Interviewer: The starting design is a nanobody against a phage head closure protein from Bacteroidaceae.

Target: MRAGDLNERVTFQKKTTEKSDFGGSSVTWVDDFSTNATVTFRNGQRLLDSKEIFNQYIFAFYIRIFHKVDESMRIIYDGKKYKILSIYKNKAIQAIEIIGELINE

Starting nanobody: QVQLQESGGGLVQAGGSLRLSCAASERTISNYDVGWFRQGPGKEREFAAAITRGGDSTYYADSVKGRFTISRDNDKNTVYLQMNSLKPDDTAVYYCAAARYLFILGREDPSRYDYWGQGTQVTVSS

The two are predicted to dock like this:
């Protein structure tokens, strides 16, 4: 994978769980790393759930293979958050392909 | 569940052309990325071409690049493989396959496709 093909900037976040003084827990997202990436739009569709309409947007993110990523992390790109749906590592071309879904807020 | 059916195979002389079609059940092809694979006599199933949903990106095996064109028509619920300049080595059973989230970097791996057609025979005589 050529460096010139990685022209977008993305940040990967890890979920942390913190215990409260009252025995509860909360989820906090902290930055793990940022890297250059290729970002490609894959699909947008309108979905109906219990008579509500919402949009689903799927993107692919391509990064160099040496990064450690898993499906518990999320991606920040262009100020938007993406849930990682799945990850494919290709050792032959030394790259990771990540399928992410835009989180609607 | 999607069901896929290929058509358009047959016997053709070397240098000729065929167009294969892959139709999906119940107007569902637009929900999938689609690939074409082929299996020649005594050979492993190999990647030929793939197209993402929406038709924006196409990919080809080196052995068919420049000769084969994959396309889709979601209104007709069909993906096509136009095969030109056919050679005897193109003789194979051709399968279409669909994936809900096709990894582009894994497009040549048959295990990454969720649904498969039954195949259509293409025979290229010399």

How does it sit, numbering each chain sequentially?

Designer: Mostly through CDR3, whose residues 101 to 105 lie against the target's strands. Binder R112 rests on target Y88, and D33 in CDR1 pairs with target R42. All structures and binding effects here are computed predictions, not laboratory measurements.

Interviewer: Each mutant builds on the reference, the best design so far. What does D114->S do in CDR3, where the aspartate has no lasting target contact?

Designer: Predicted affinity falls, and the mutant has no reliable pose. The contacts don't explain the loss.

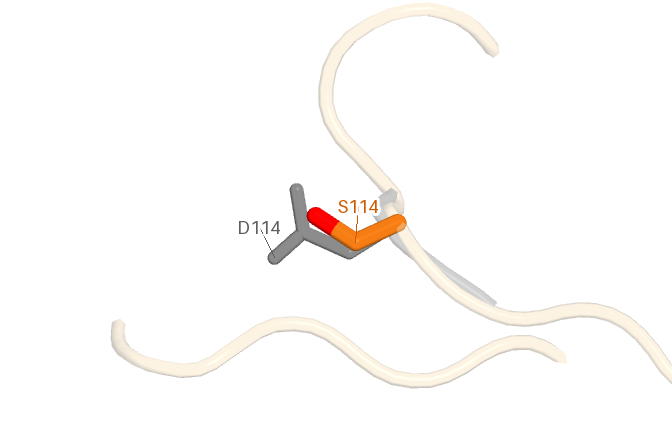
D114->S overlaid on the reference pose, old side chain gray and new orange, with no target residue (otherwise blue) near enough to draw. Throughout, dashed lines are the polar contacts of just the one model drawn; the text follows the consensus of the predictions, so the two can differ.

Interviewer: In CDR2, R53 grazes target R42 and N43. What about R53->H?

Designer: It comes out behind in the prediction, and its placement is uncertain. Histidine may lack the reach for this edge of the site.

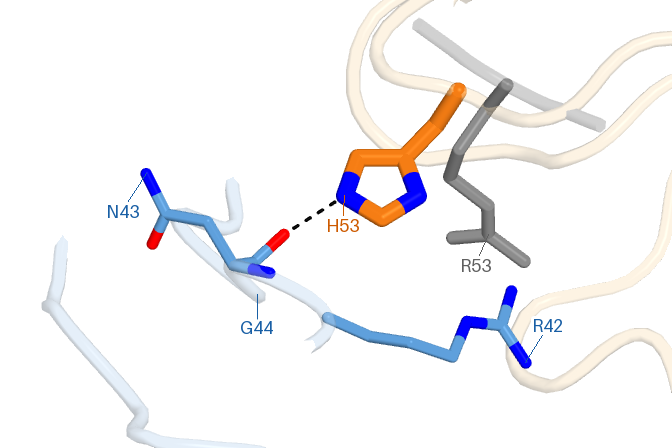
R53->H beside target R42, N43 and G44.

Interviewer: F103 in CDR3 lies against target S86, I87, Y88, E97 and I99. How does F103->L fare?

Designer: Predicted affinity falls sharply. No dependable pose emerges, perhaps because leucine cannot cover these strand residues as a flat ring does.

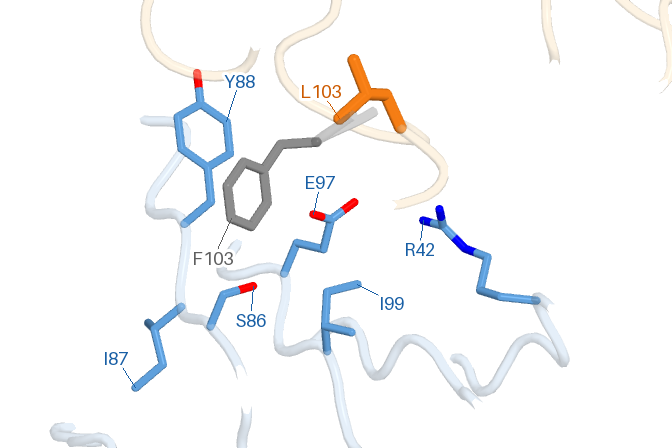
F103->L with target R42, S86, I87, Y88, E97 and I99.

Interviewer: And A99->V, at a CDR3 position without stable target contact?

Designer: Predicted affinity rises, so this mutant becomes the reference. Valine makes no lasting contact either. Its branched side chain might steady the loop, but that is conjecture.

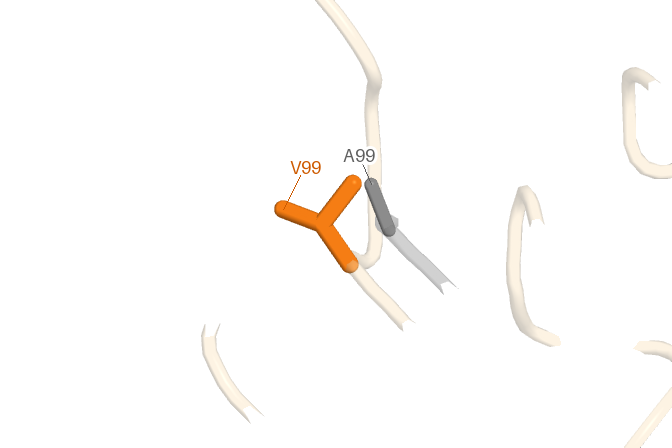
A99->V, with no target residue close enough to show.

Interviewer: Binder Y101 leans on target I58 and I99. What happens with Y101->S?

Designer: The prediction puts it far behind, without a trustworthy pose. Serine is probably too small to cover those hydrophobic side chains.

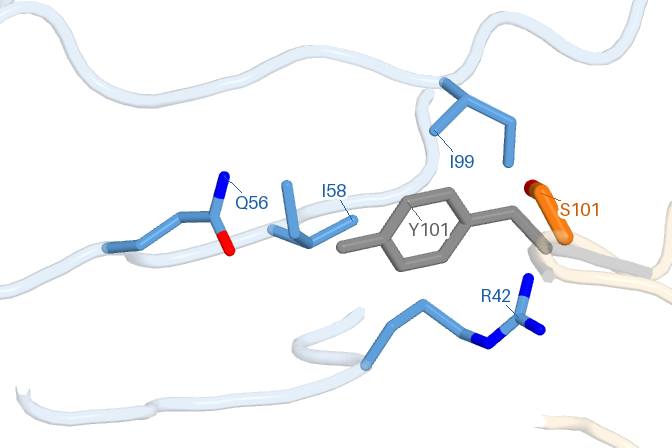
Y101->S overlaid on the reference pose, with target R42, Q56, I58 and I99.

Interviewer: Binder L102 hydrogen-bonds to target R42 through its backbone. What does L102->F do?

Designer: Predicted affinity drops steeply, and the pose is uncertain. Phenylalanine offers the same backbone, so the bond alone doesn't explain this; the ring may disturb the loop's shape.

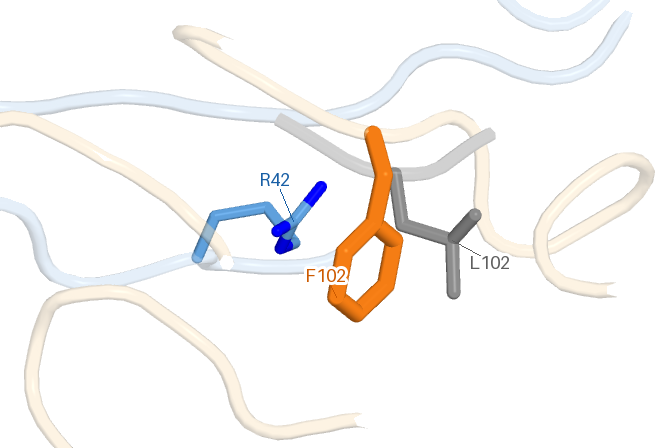
L102->F next to target R42.

Interviewer: Binder L105 nestles among target Y62, Y88, N90, I93 and E97, its backbone hydrogen-bonding to N90 and E97. How about L105->R?

Designer: It lands far behind in the prediction, with no convincing placement. A long, charged side chain probably suits this partly aromatic, hydrophobic patch poorly.

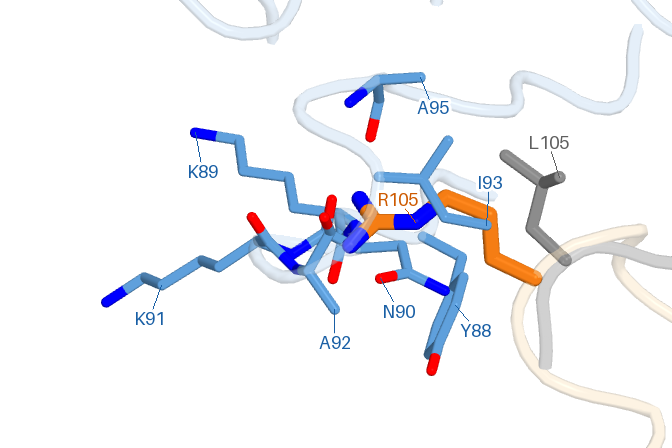
L105->R overlaid on the reference pose, with target residues including Y88, N90, I93 and A95.

Interviewer: Back at the tyrosine on target I58 and I99, what comes of Y101->K?

Designer: A large fall in predicted affinity, and no reliable pose. Lysine has length but, like serine, lacks the broad ring these isoleucines seem to favor.

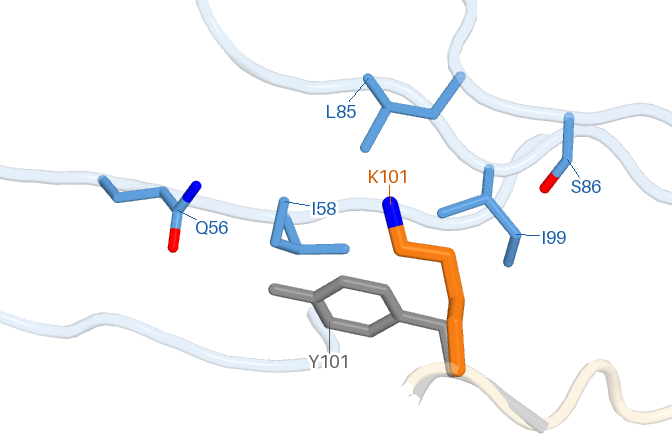
Y101->K overlaid on the reference pose, with target Q56, I58, L85, S86 and I99.

Interviewer: Binder I104 rests against target R42, and its backbone hydrogen-bonds to target E97. What about I104->H?

Designer: That mutant comes out far behind in the prediction and cannot be placed with confidence. A polar ring may be a poor substitute for isoleucine against the arginine's hydrocarbon stem.

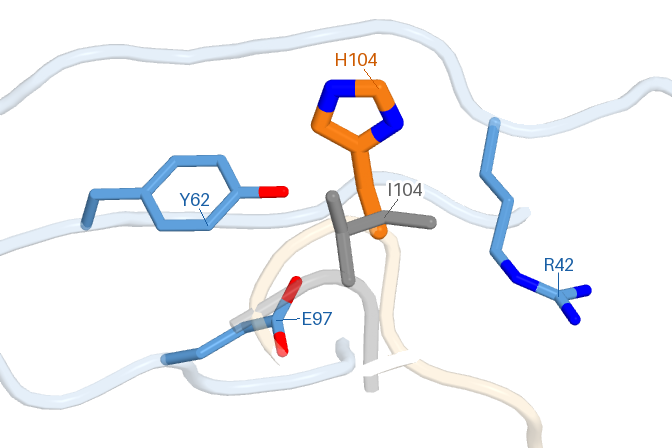
I104->H with target R42, Y62 and E97.

Interviewer: And L102->D, where the backbone bonds to target R42?

Designer: Predicted affinity falls a long way. No dependable pose supports a new salt bridge to that arginine. Together with the phenylalanine result, this suggests that leucine's shape and nonpolar character both matter.

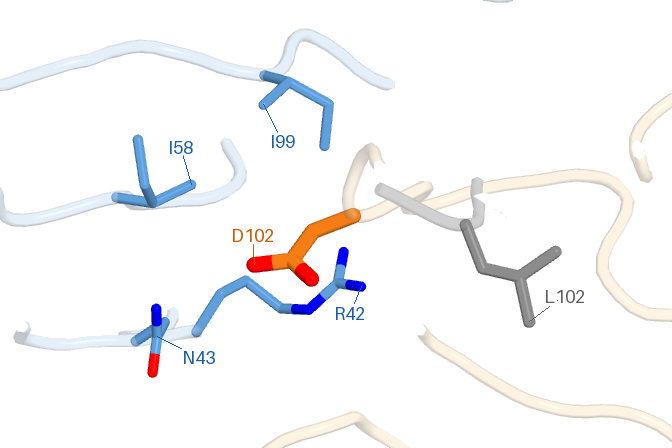
L102->D overlaid on the reference pose, with target R42, N43, I58 and I99.

Interviewer: How does F103->I do, replacing the ring on target S86, I87, Y88, E97 and I99?

Designer: It comes out behind in the prediction. Isoleucine still touches target Y88 and I99 but loses S86, I87 and E97. As with leucine, an aliphatic side chain seems unable to stand in for the ring.

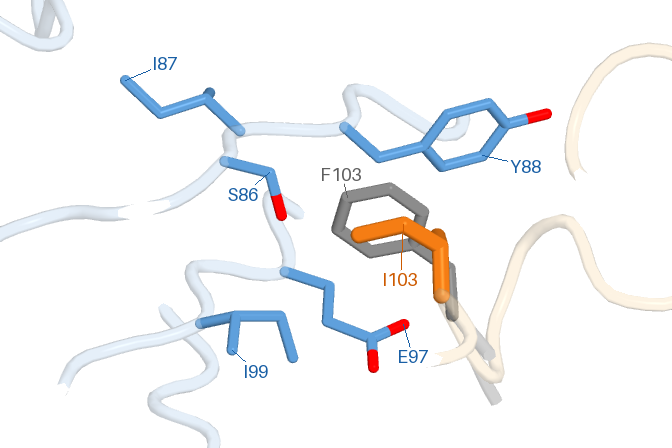
F103->I with target S86, I87, Y88, E97 and I99.

Interviewer: D33 in CDR1 forms a salt bridge with target R42. What follows from D33->L?

Designer: Predicted affinity falls heavily, and the placement is doubtful. Leucine carries no charge, so the arginine probably loses its partner.

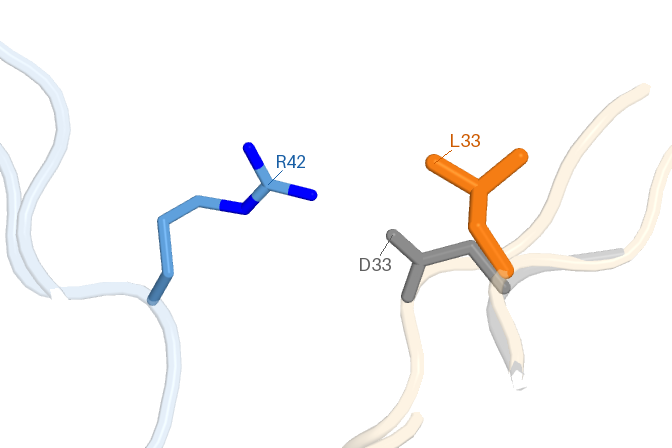
D33->L overlaid on the reference pose, with target R42.

Interviewer: What about I104->Y, at the residue that touches target R42 and bonds to E97?

Designer: The prediction leaves it far behind, with no credible pose. Like histidine, tyrosine may fit badly here and strain the backbone bond.

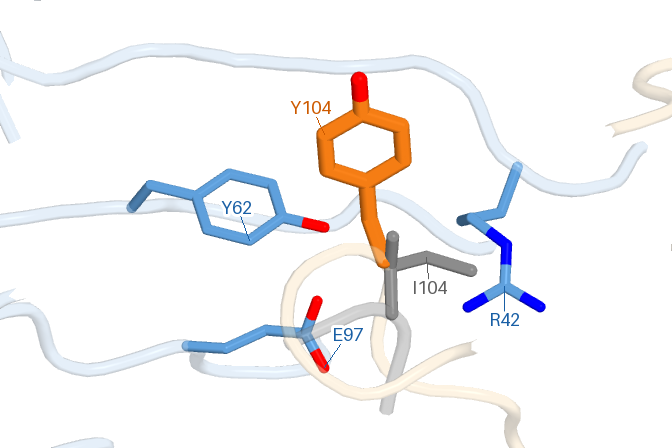
I104->Y with target R42, Y62 and E97.

Interviewer: And F103->H, against target S86, I87, Y88, E97 and I99?

Designer: Predicted affinity rises greatly, and this mutant, still carrying V99, becomes the reference. Histidine keeps all that packing and adds hydrogen bonds to target S86 and to both the side chain and backbone of E97. It likely preserves the flat shape that leucine and isoleucine lack while satisfying polar groups that phenylalanine only covers.

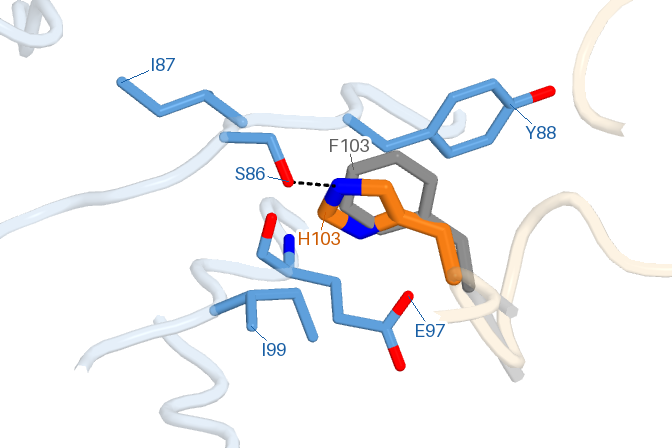
F103->H with target S86, I87, Y88, E97 and I99.

Interviewer: Next door, binder I104 still meets target R42 and E97. What does I104->R do?

Designer: It trails far behind in the prediction, its pose unresolved. Repulsion from target R42 may contribute, though the histidine and tyrosine results suggest a broader preference for a compact, nonpolar side chain.

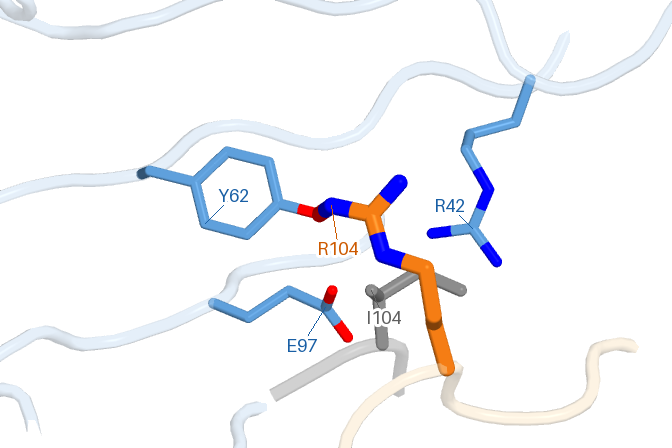
I104->R with target R42, Y62 and E97.

Interviewer: How does L102->Q fare, at the backbone link to target R42?

Designer: Predicted affinity falls sharply, again without a secure pose. Aromatic, acidic and neutral polar replacements all lose, so leucine may support the loop in a way its target contacts don't reveal.

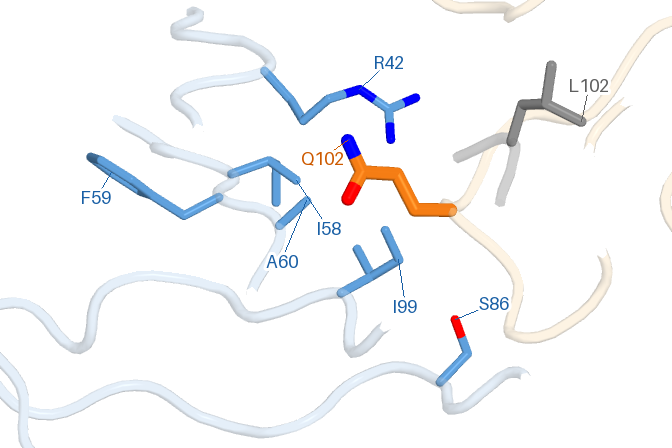
L102->Q overlaid on the reference pose, with target R42, I58, F59, A60, S86 and I99.

Interviewer: Which design is best overall?

Designer: The one with the mutations A99->V and F103->H. It is far ahead of the start in the prediction, and its interface is modelled with confidence.

Final nanobody: QVQLQESGGGLVQAGGSLRLSCAASERTISNYDVGWFRQGPGKEREFAAAITRGGDSTYYADSVKGRFTISRDNDKNTVYLQMNSLKPDDTAVYYCAAVRYLHILGREDPSRYDYWGQGTQVTVSS

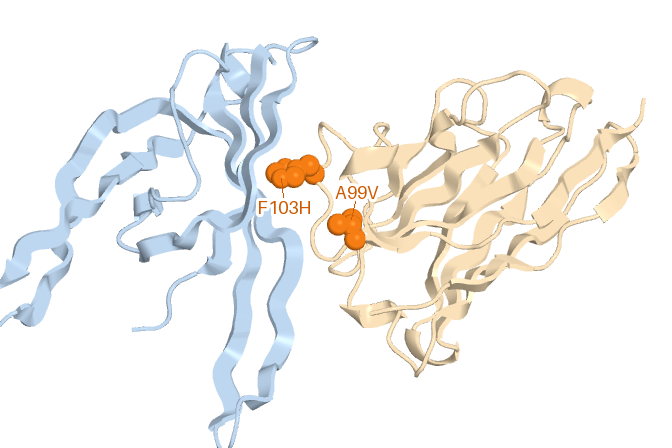
The final complex, target pale blue and binder pale orange, with the changed side chains V99 and H103 as orange spheres.

Interviewer: So what does this target want from a binder?

Designer: The predictions favor a CDR3 that combines backbone hydrogen bonds with closely fitted side chains. At binder position 103, they prefer a flat ring able to hydrogen-bond with target S86 and E97. At 101 they favor tyrosine, which in the final model covers target I58, L85 and I99 and hydrogen-bonds to Q56.

They also favor aliphatic L102, I104 and L105, whose backbones between them engage target R42, E97 and N90, and an acidic residue at binder position 33 facing R42. Valine at binder position 99 appears to help indirectly, and R53 and D114 are worth keeping despite little or no contact. They argue against removing the rings at 101 and 103, losing the charge at 33, putting bulky or polar residues at 102 and 104, or placing arginine at 105.